# Substitutions in a nanobody against a PIN domain-containing protein

The target is a PIN domain-containing protein from Pseudomonadota.

Target sequence: MRIVLDTNAVLDLLHWHNAELDPVARALAGGRARLLCDAACLRELRTVLRYPKFGLDETAGAALYAAYLALIEELPLPEQPDPTLPRCRDREDQKFFDLAVRGHADLLVSRDRAVLRLGRHRLCPPTLKVVAPPALPALLD

Starting nanobody: QLQLVESGGGLVQAGGSMRLSCAASRNIETYRVGWHRQAPGKQRELVAKILLQFPSYADSVKGRFTISRDNTKNTVYLQMNSLKVEDTAVYYCAAYSFRNGRDYWGQGTQVTVSS

In silico complex, binder last:
Amino acid sequence: MRIVLDTNAVLDLLHWHNAELDPVARALAGGRARLLCDAACLRELRTVLRYPKFGLDETAGAALYAAYLALIEELPLPEQPDPTLPRCRDREDQKFFDLAVRGHADLLVSRDRAVLRLGRHRLCPPTLKVVAPPALPALLD
Amino acid sequence: QLQLVESGGGLVQAGGSMRLSCAASRNIETYRVGWHRQAPGKQRELVAKILLQFPSYADSVKGRFTISRDNTKNTVYLQMNSLKVEDTAVYYCAAYSFRNGRDYWGQGTQVTVSS
């Protein structure tokens, strides 16, 4: 199972330890899943980790970033965006969908309605499910 | 380079308990760490593995073995209870790096269960 997490899902997994992401952690532990990421998504994570709301000093933020980096398969960025893909209403979230399509992901995990809507688009690959965390137990357990 | 050193093996009576340790040369919290075993004349098999707070077990050891970690010591443990003669094997620690797709192996520790 090839999985893309949006930035909030990464924080739920590694910072908040939100139980709704436990199916992802169990699938990783069981060898049934692998996480995908790229440089653009990693840059967003690094930026977000500096936000005051997480209460992370620079050392703690770097440690969390390194932990995530150790869990992922990093894919190269394409030279150009794929113009044939459905457009996300939230432009900042387009990169997660594009990564999921390019990486042949089975799942893209997000709570964002604009991202979830892309999973219902007629041009979304039929092998890609875009889901919120509550759907994960039925898909991964 | 990640190095793994197993310890804690030896001779134990059936029905007894034993704890194996796998000491790592660096933090392995984000590695998938597993215990494998190889009995004489048999293929190596996965016994237990752990990633973050989530263990996973082979059916043959569920309820008898517990995998755990101590992050302050970079060490993963295998607590083996209710040992059976068929648990006799060399036990190996392995750590899988998601980043580079590579397994790192220890040299193994012998566990012998006598009846």

All structures and outcomes below are computed predictions, untested in the laboratory.

## Round 1: F98L

F98L in CDR3 decreases predicted affinity. Phe98 rests against the target's Leu28 and Leu71, while the leucine variant cannot be placed reliably, leaving the cause unclear. The starting design remains the running best.

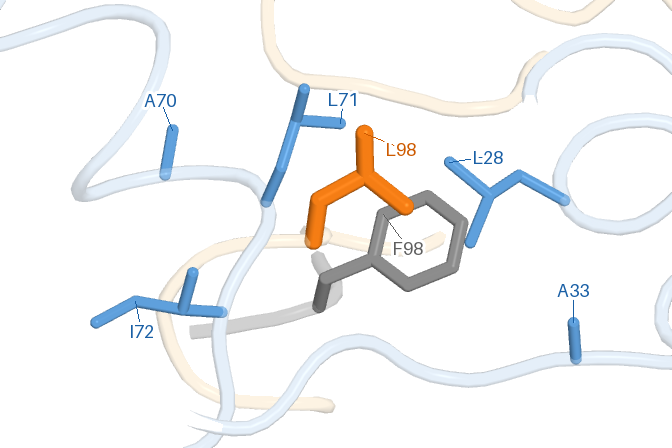
F98L overlaid on the earlier pose, with the old side chain gray, the new one orange and target residues, including Leu28 and Leu71, blue. Each close-up shows one of several predicted models, with close polar atoms joined by dashes; the text follows the consensus of the predictions, so the two can differ.

## Round 2: T30D

T30D in CDR1 is predicted to be damaging and is dropped. Thr30 lies against target Ala67 and Leu71. A charge may suit these nonpolar neighbours poorly, although the variant's pose is uncertain.

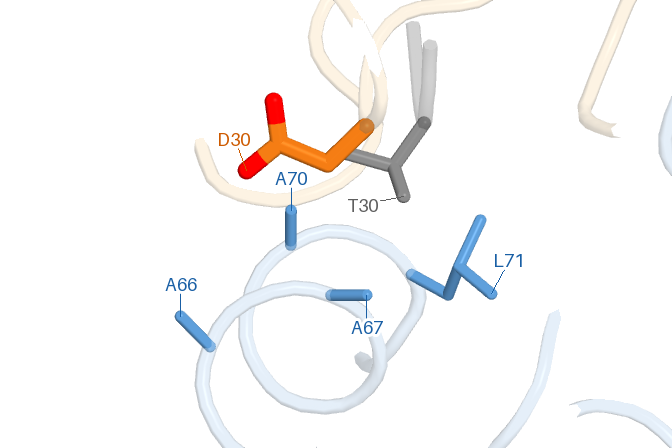
T30D beside target Ala67, Ala70 and Leu71.

## Round 3: F54Y and R99F

The pair F54Y and R99F is inferior by the score and is discarded. In CDR2, Phe54 covers target Asp22, Ala25 and Arg26. In CDR3, Arg99 contacts target Leu69 and Ala70, with a backbone hydrogen bond to the latter. No dependable structure shows what the replacements do.

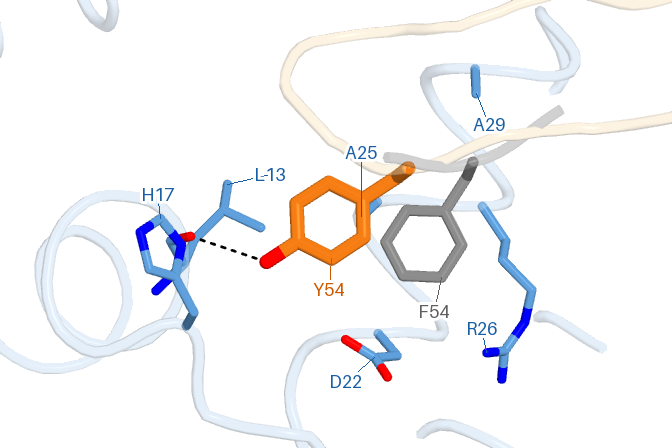
F54Y near target Asp22, Ala25 and Arg26.

## Round 4: L51D, F54L and F98M

With L51D, F54L and F98M, predicted affinity decreases, so the running best stands. Leu51 in CDR2 sits on target Leu28, Ala29 and Leu71. Burying aspartate there could be costly, but the pose is unresolved and two aromatic rings disappear too.

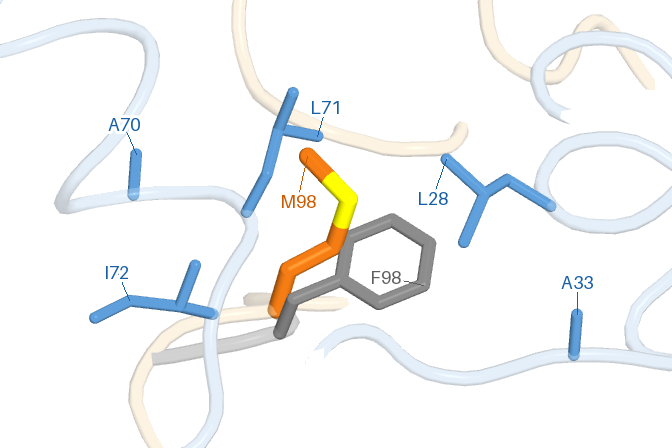
F98M overlaid on the earlier pose, near target Leu28 and Leu71.

## Round 5: L51F and F54N

Combining L51F with F54N is predicted to be damaging, and neither is kept. One nonpolar contact residue grows while another becomes small and polar. Without a trustworthy pose, the cause stays open.

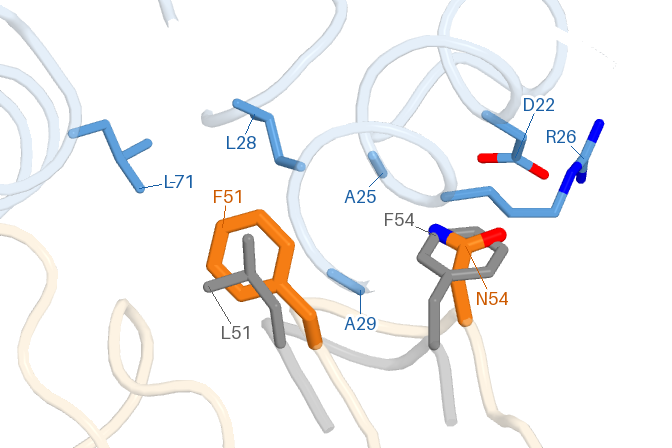
L51F and F54N with target Ala25, Arg26, Leu28 and Leu71.

## Round 6: Q53R and S56D

Predicted affinity increases with Q53R and S56D in CDR2, and both enter the running best. Gln53 only grazes target Asp22, whereas Arg53 forms a salt bridge with it and a hydrogen bond to target His17. Asp56 brushes target Gly30, where serine has no steady contact. The new charge pair is a plausible cause, though neither substitution is tested alone.

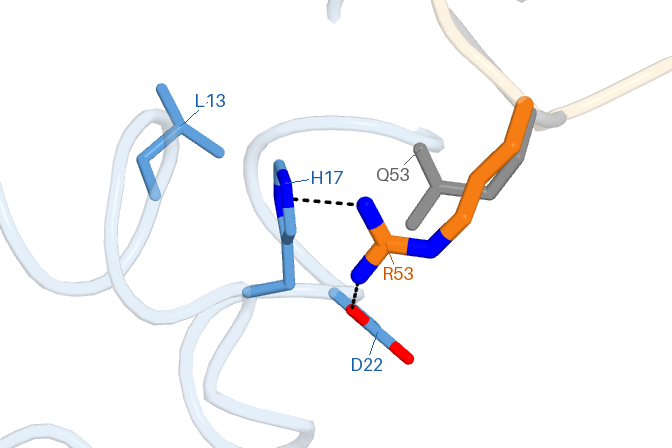
Q53R with target His17 and Asp22.

## Round 7: I28V and Y96E

Together, I28V in CDR1 and Y96E in CDR3 are superior by the score and are carried forward. Neither new residue touches the target steadily, and Tyr96's faint contact with target Arg34 disappears. The benefit may be indirect: binder Thr30 gains a hydrogen bond to the backbone of target Ala67, while binder Tyr31 and Leu52 settle against target Ala70 and Ala25, respectively.

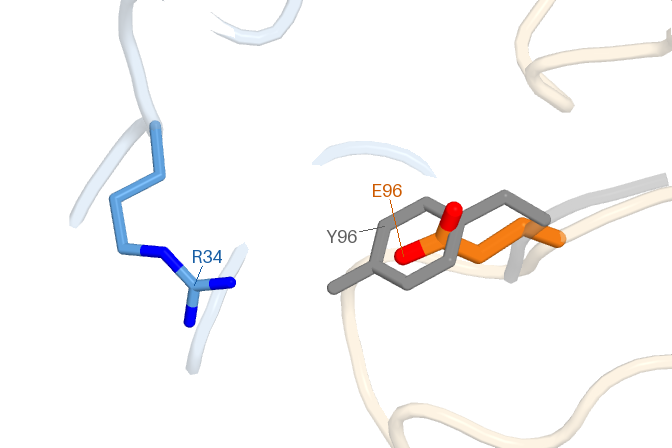
Y96E near target Arg34.

## Round 8: L51V, R53K and D56N

L51V, R53K and D56N decrease predicted affinity and are set aside. Lys53 preserves the salt bridge to target Asp22, and Asn56 makes only glancing contacts. The shorter Val51 no longer reaches target Leu71, which may contribute. Binder Arg32 also loses its packing against target Ala29, and Arg99 a backbone hydrogen bond with target Ile72.

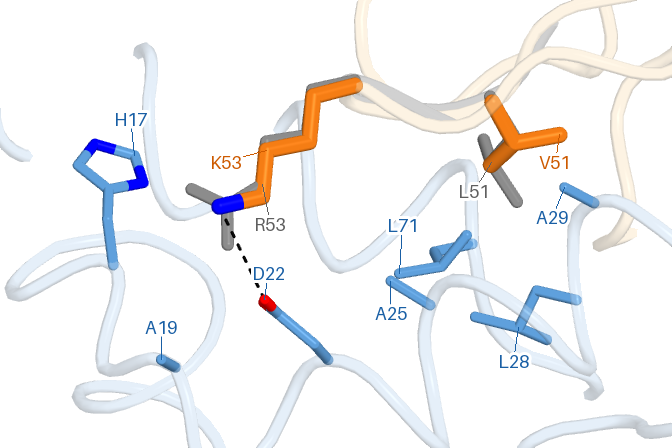
L51V and R53K with target Asp22, Leu28, Ala29 and Leu71.

## Round 9: L51I and R99M

The variant with L51I and R99M is far inferior by the score and is dropped. Ile51 keeps leucine's partners. In the running best, Arg99 contacts target Leu69, bonds to Ile72's backbone and pairs with Glu74, whereas neutral Met99 only skims the surface. The lost salt bridge is a likely factor, though binder Arg32 also loses its hydrogen bond to target Leu28.

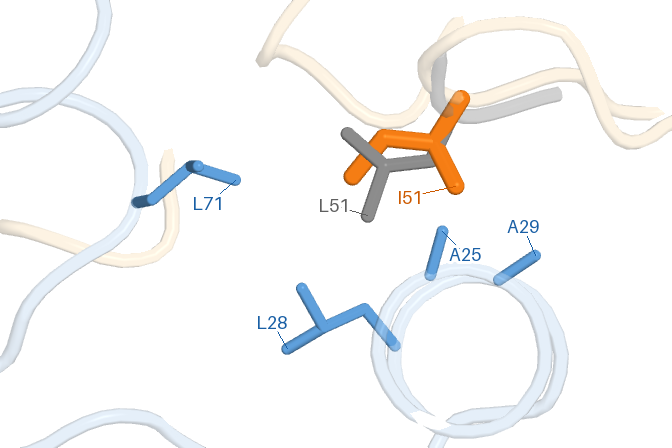
L51I beside target Leu28, Ala29 and Leu71.

## Round 10: F54Y and R99L

With F54Y and R99L, predicted affinity decreases sharply, and the running best is unchanged. Tyr54 adds a hydroxyl to a contacting ring, and Leu99 cannot form a salt bridge with target Glu74. No reliable pose emerges to test either explanation.

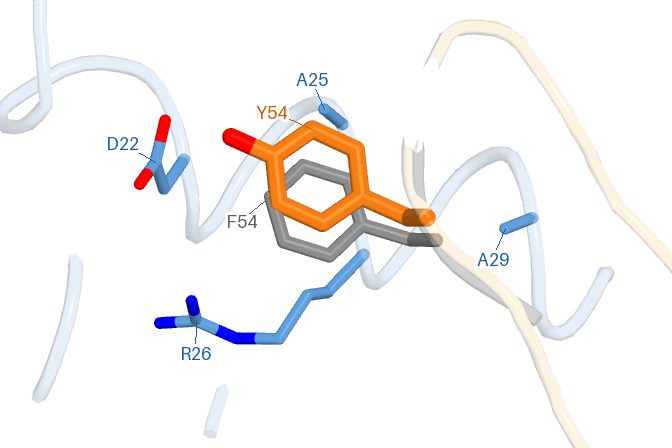
F54Y with target Asp22, Ala25, Arg26 and Ala29.

## Round 11: S97R and F98Y

S97R and F98Y in CDR3 are predicted to be severely damaging together and are discarded. Ser97 lightly touches target Ala70, and Phe98 bonds to that residue's backbone while contacting target Leu28 and Leu71. Extra bulk and polarity may fit poorly here, but the variant's placement is uncertain.

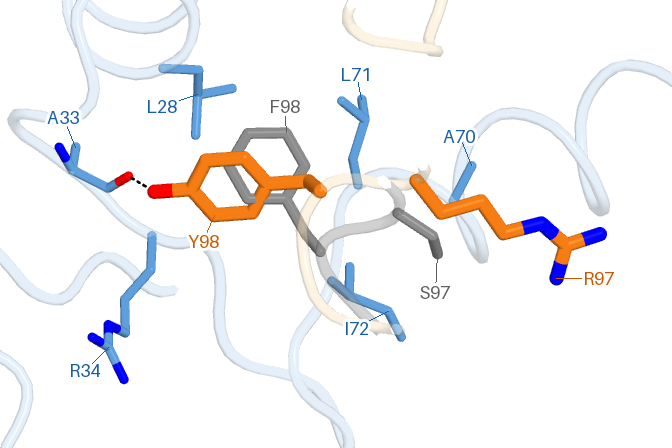
S97R and F98Y near target Leu28, Ala70 and Leu71.

## Round 12: T30W and F98Y

T30W with F98Y greatly decreases predicted affinity, so neither is retained. Trp30 reaches target Leu14 but gives up the hydrogen bond to Ala67 and the contact with Leu71. Tyr98 hydrogen-bonds to the backbone of target Leu28 instead of packing against that residue, and loses its bond to Ala70. The new contacts apparently fail to repay those lost.

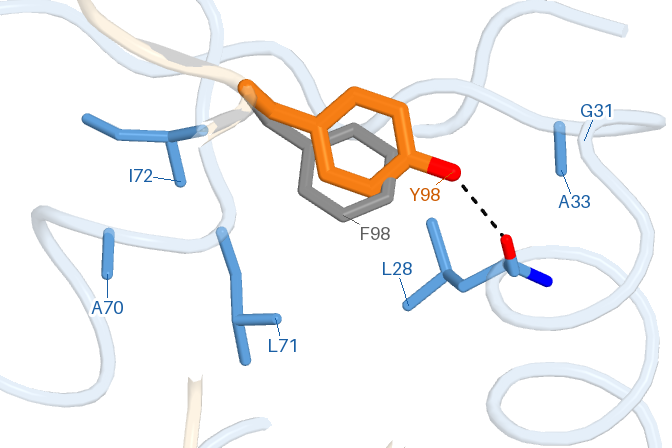
F98Y among target Leu28, Ala70 and Leu71.

## Round 13: R99V

R99V alone is far inferior by the score, and arginine stays. Valine touches target Ala70 but abandons Leu69, the Ile72 backbone bond and the Glu74 salt bridge. The contacts gained in round 7 vanish as well. This isolated substitution suggests that arginine's reach and charge matter, consistent with rounds 3, 9 and 10.

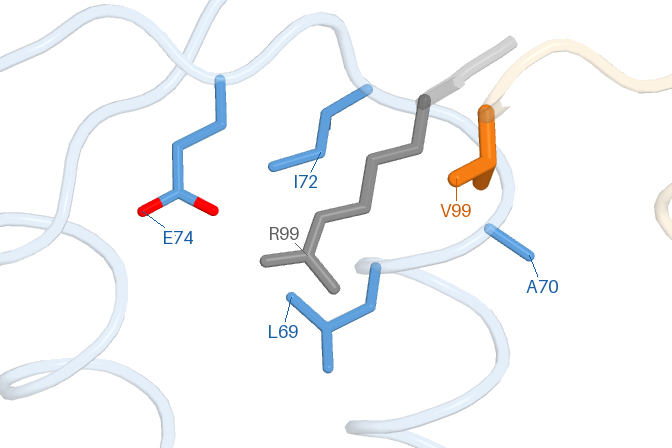
R99V with target Leu69, Ala70, Ile72 and Glu74.

## Round 14: R32Q, F54S and S97T

Predicted affinity decreases with R32Q, F54S and S97T, and the running best holds. In CDR1, Gln32 bonds to the target backbone at Ala29 instead of Leu28. Ser54 gains a hydrogen bond to target Arg26 but leaves Asp22 and Ala25, while Thr97 sits more firmly on target Ala70. Lost packing, including binder Leu51's against target Leu71, may outweigh these gains.

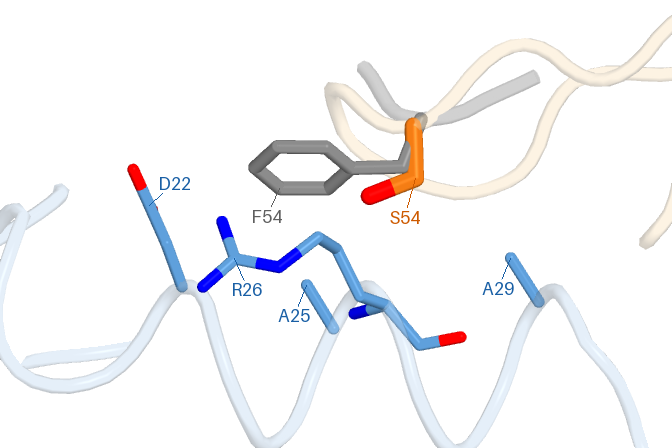
F54S beside target Asp22, Ala25 and Arg26.

## Round 15: F98L

F98L is now predicted to be advantageous and joins the running best. Leucine keeps the contacts with target Leu28 and Leu71 but loses the backbone bond to Ala70. Binder Arg32 trades packing against target Ala29 for a hydrogen bond to its backbone, while Thr30 and Tyr31 lose their round 7 gains. These mixed changes do not clearly explain the result. The same substitution is inferior in round 1, so its effect evidently depends on the surrounding sequence.

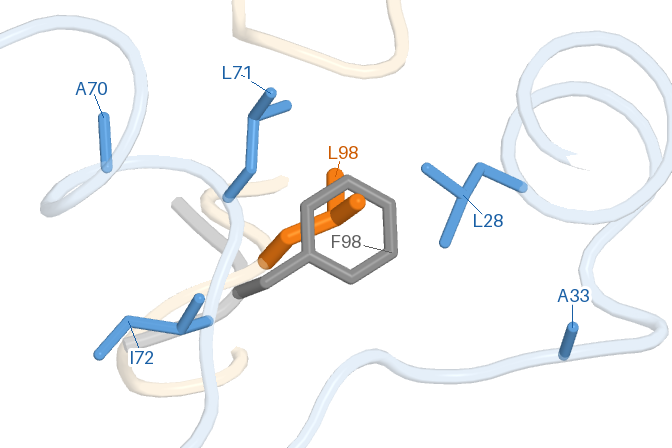
F98L with target Leu28, Ala70 and Leu71.

## Round 16: R32L, K49I and L51F

R32L, K49I and L51F bring a large decrease in predicted affinity and are dropped. Binder Arg32 hydrogen-bonds to the target backbone at Leu28 and Ala29, and Lys49 in CDR2 does so at Gly30. Nonpolar side chains cannot make these bonds, and Phe51 may crowd leucine's site, but there is no credible pose to confirm this.

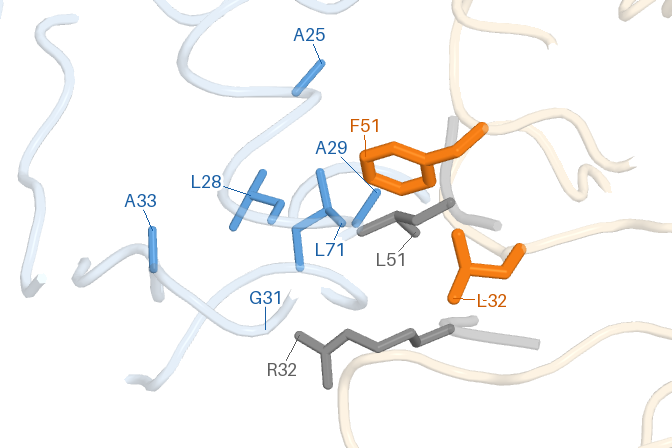
L51F and R32L near target Leu28, Ala29 and Leu71.

## Round 17: Y31L, K49M and R102E

The combination of Y31L, K49M and R102E is superior by the score and is kept. Binder positions 31 in CDR1 and 102 in CDR3 have no steady target contact before or after. Met49 gives up lysine's contacts with target Gly30 and merely brushes Ala29. Meanwhile, binder Arg32 gains packing against target Ala29 and Gly31, which may help, although no single substitution can be credited.

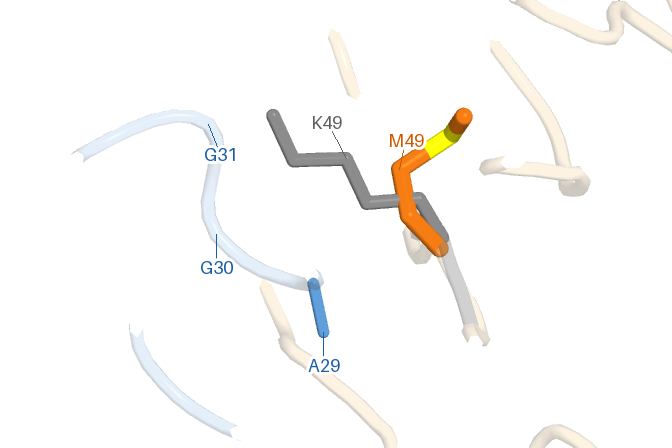
K49M near target Ala29, Gly30 and Gly31.

## The final design

The overall best comes from round 17 and carries I28V, Y31L, K49M, Q53R, S56D, Y96E, F98L and R102E. It is far superior to the start by the score, and its interface is modelled with confidence.

Final sequence: QLQLVESGGGLVQAGGSMRLSCAASRNVETLRVGWHRQAPGKQRELVAMILLRFPDYADSVKGRFTISRDNTKNTVYLQMNSLKVEDTAVYYCAAESLRNGEDYWGQGTQVTVSS

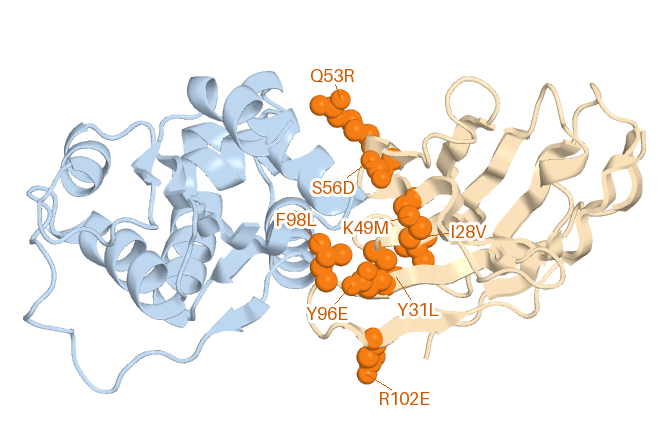
The final complex, with the target pale blue, the binder pale orange and side chains that differ from the start as orange spheres.

## What this target wants from a binder

The predictions favor medium-sized nonpolar side chains against the target's helical patch of Leu28, Ala29 and Leu71. Binder Leu51 and Leu98 fill this role, though leucine beats phenylalanine at 98 only in the later sequence. Alongside them, Phe54 covers target Asp22, Ala25 and Arg26, and compact Thr30 fits against target Ala67 and Ala70.

Around this patch, the predictions favor complementary charges. Binder Arg99 pairs with target Glu74, binder Arg53 with target Asp22, and binder Asp56 with target Arg32. The binder's own Arg32 hydrogen-bonds to the target backbone at Leu28 and Ala29, whereas the bond from Lys49 appears dispensable.

The clearest things to avoid are a nonpolar replacement for Arg99 and aspartate at binder position 30. Variants that replace binder Arg32, Leu51 or Phe54, or put tyrosine at 98, also have lower predicted affinity, but that evidence comes only from combined substitutions.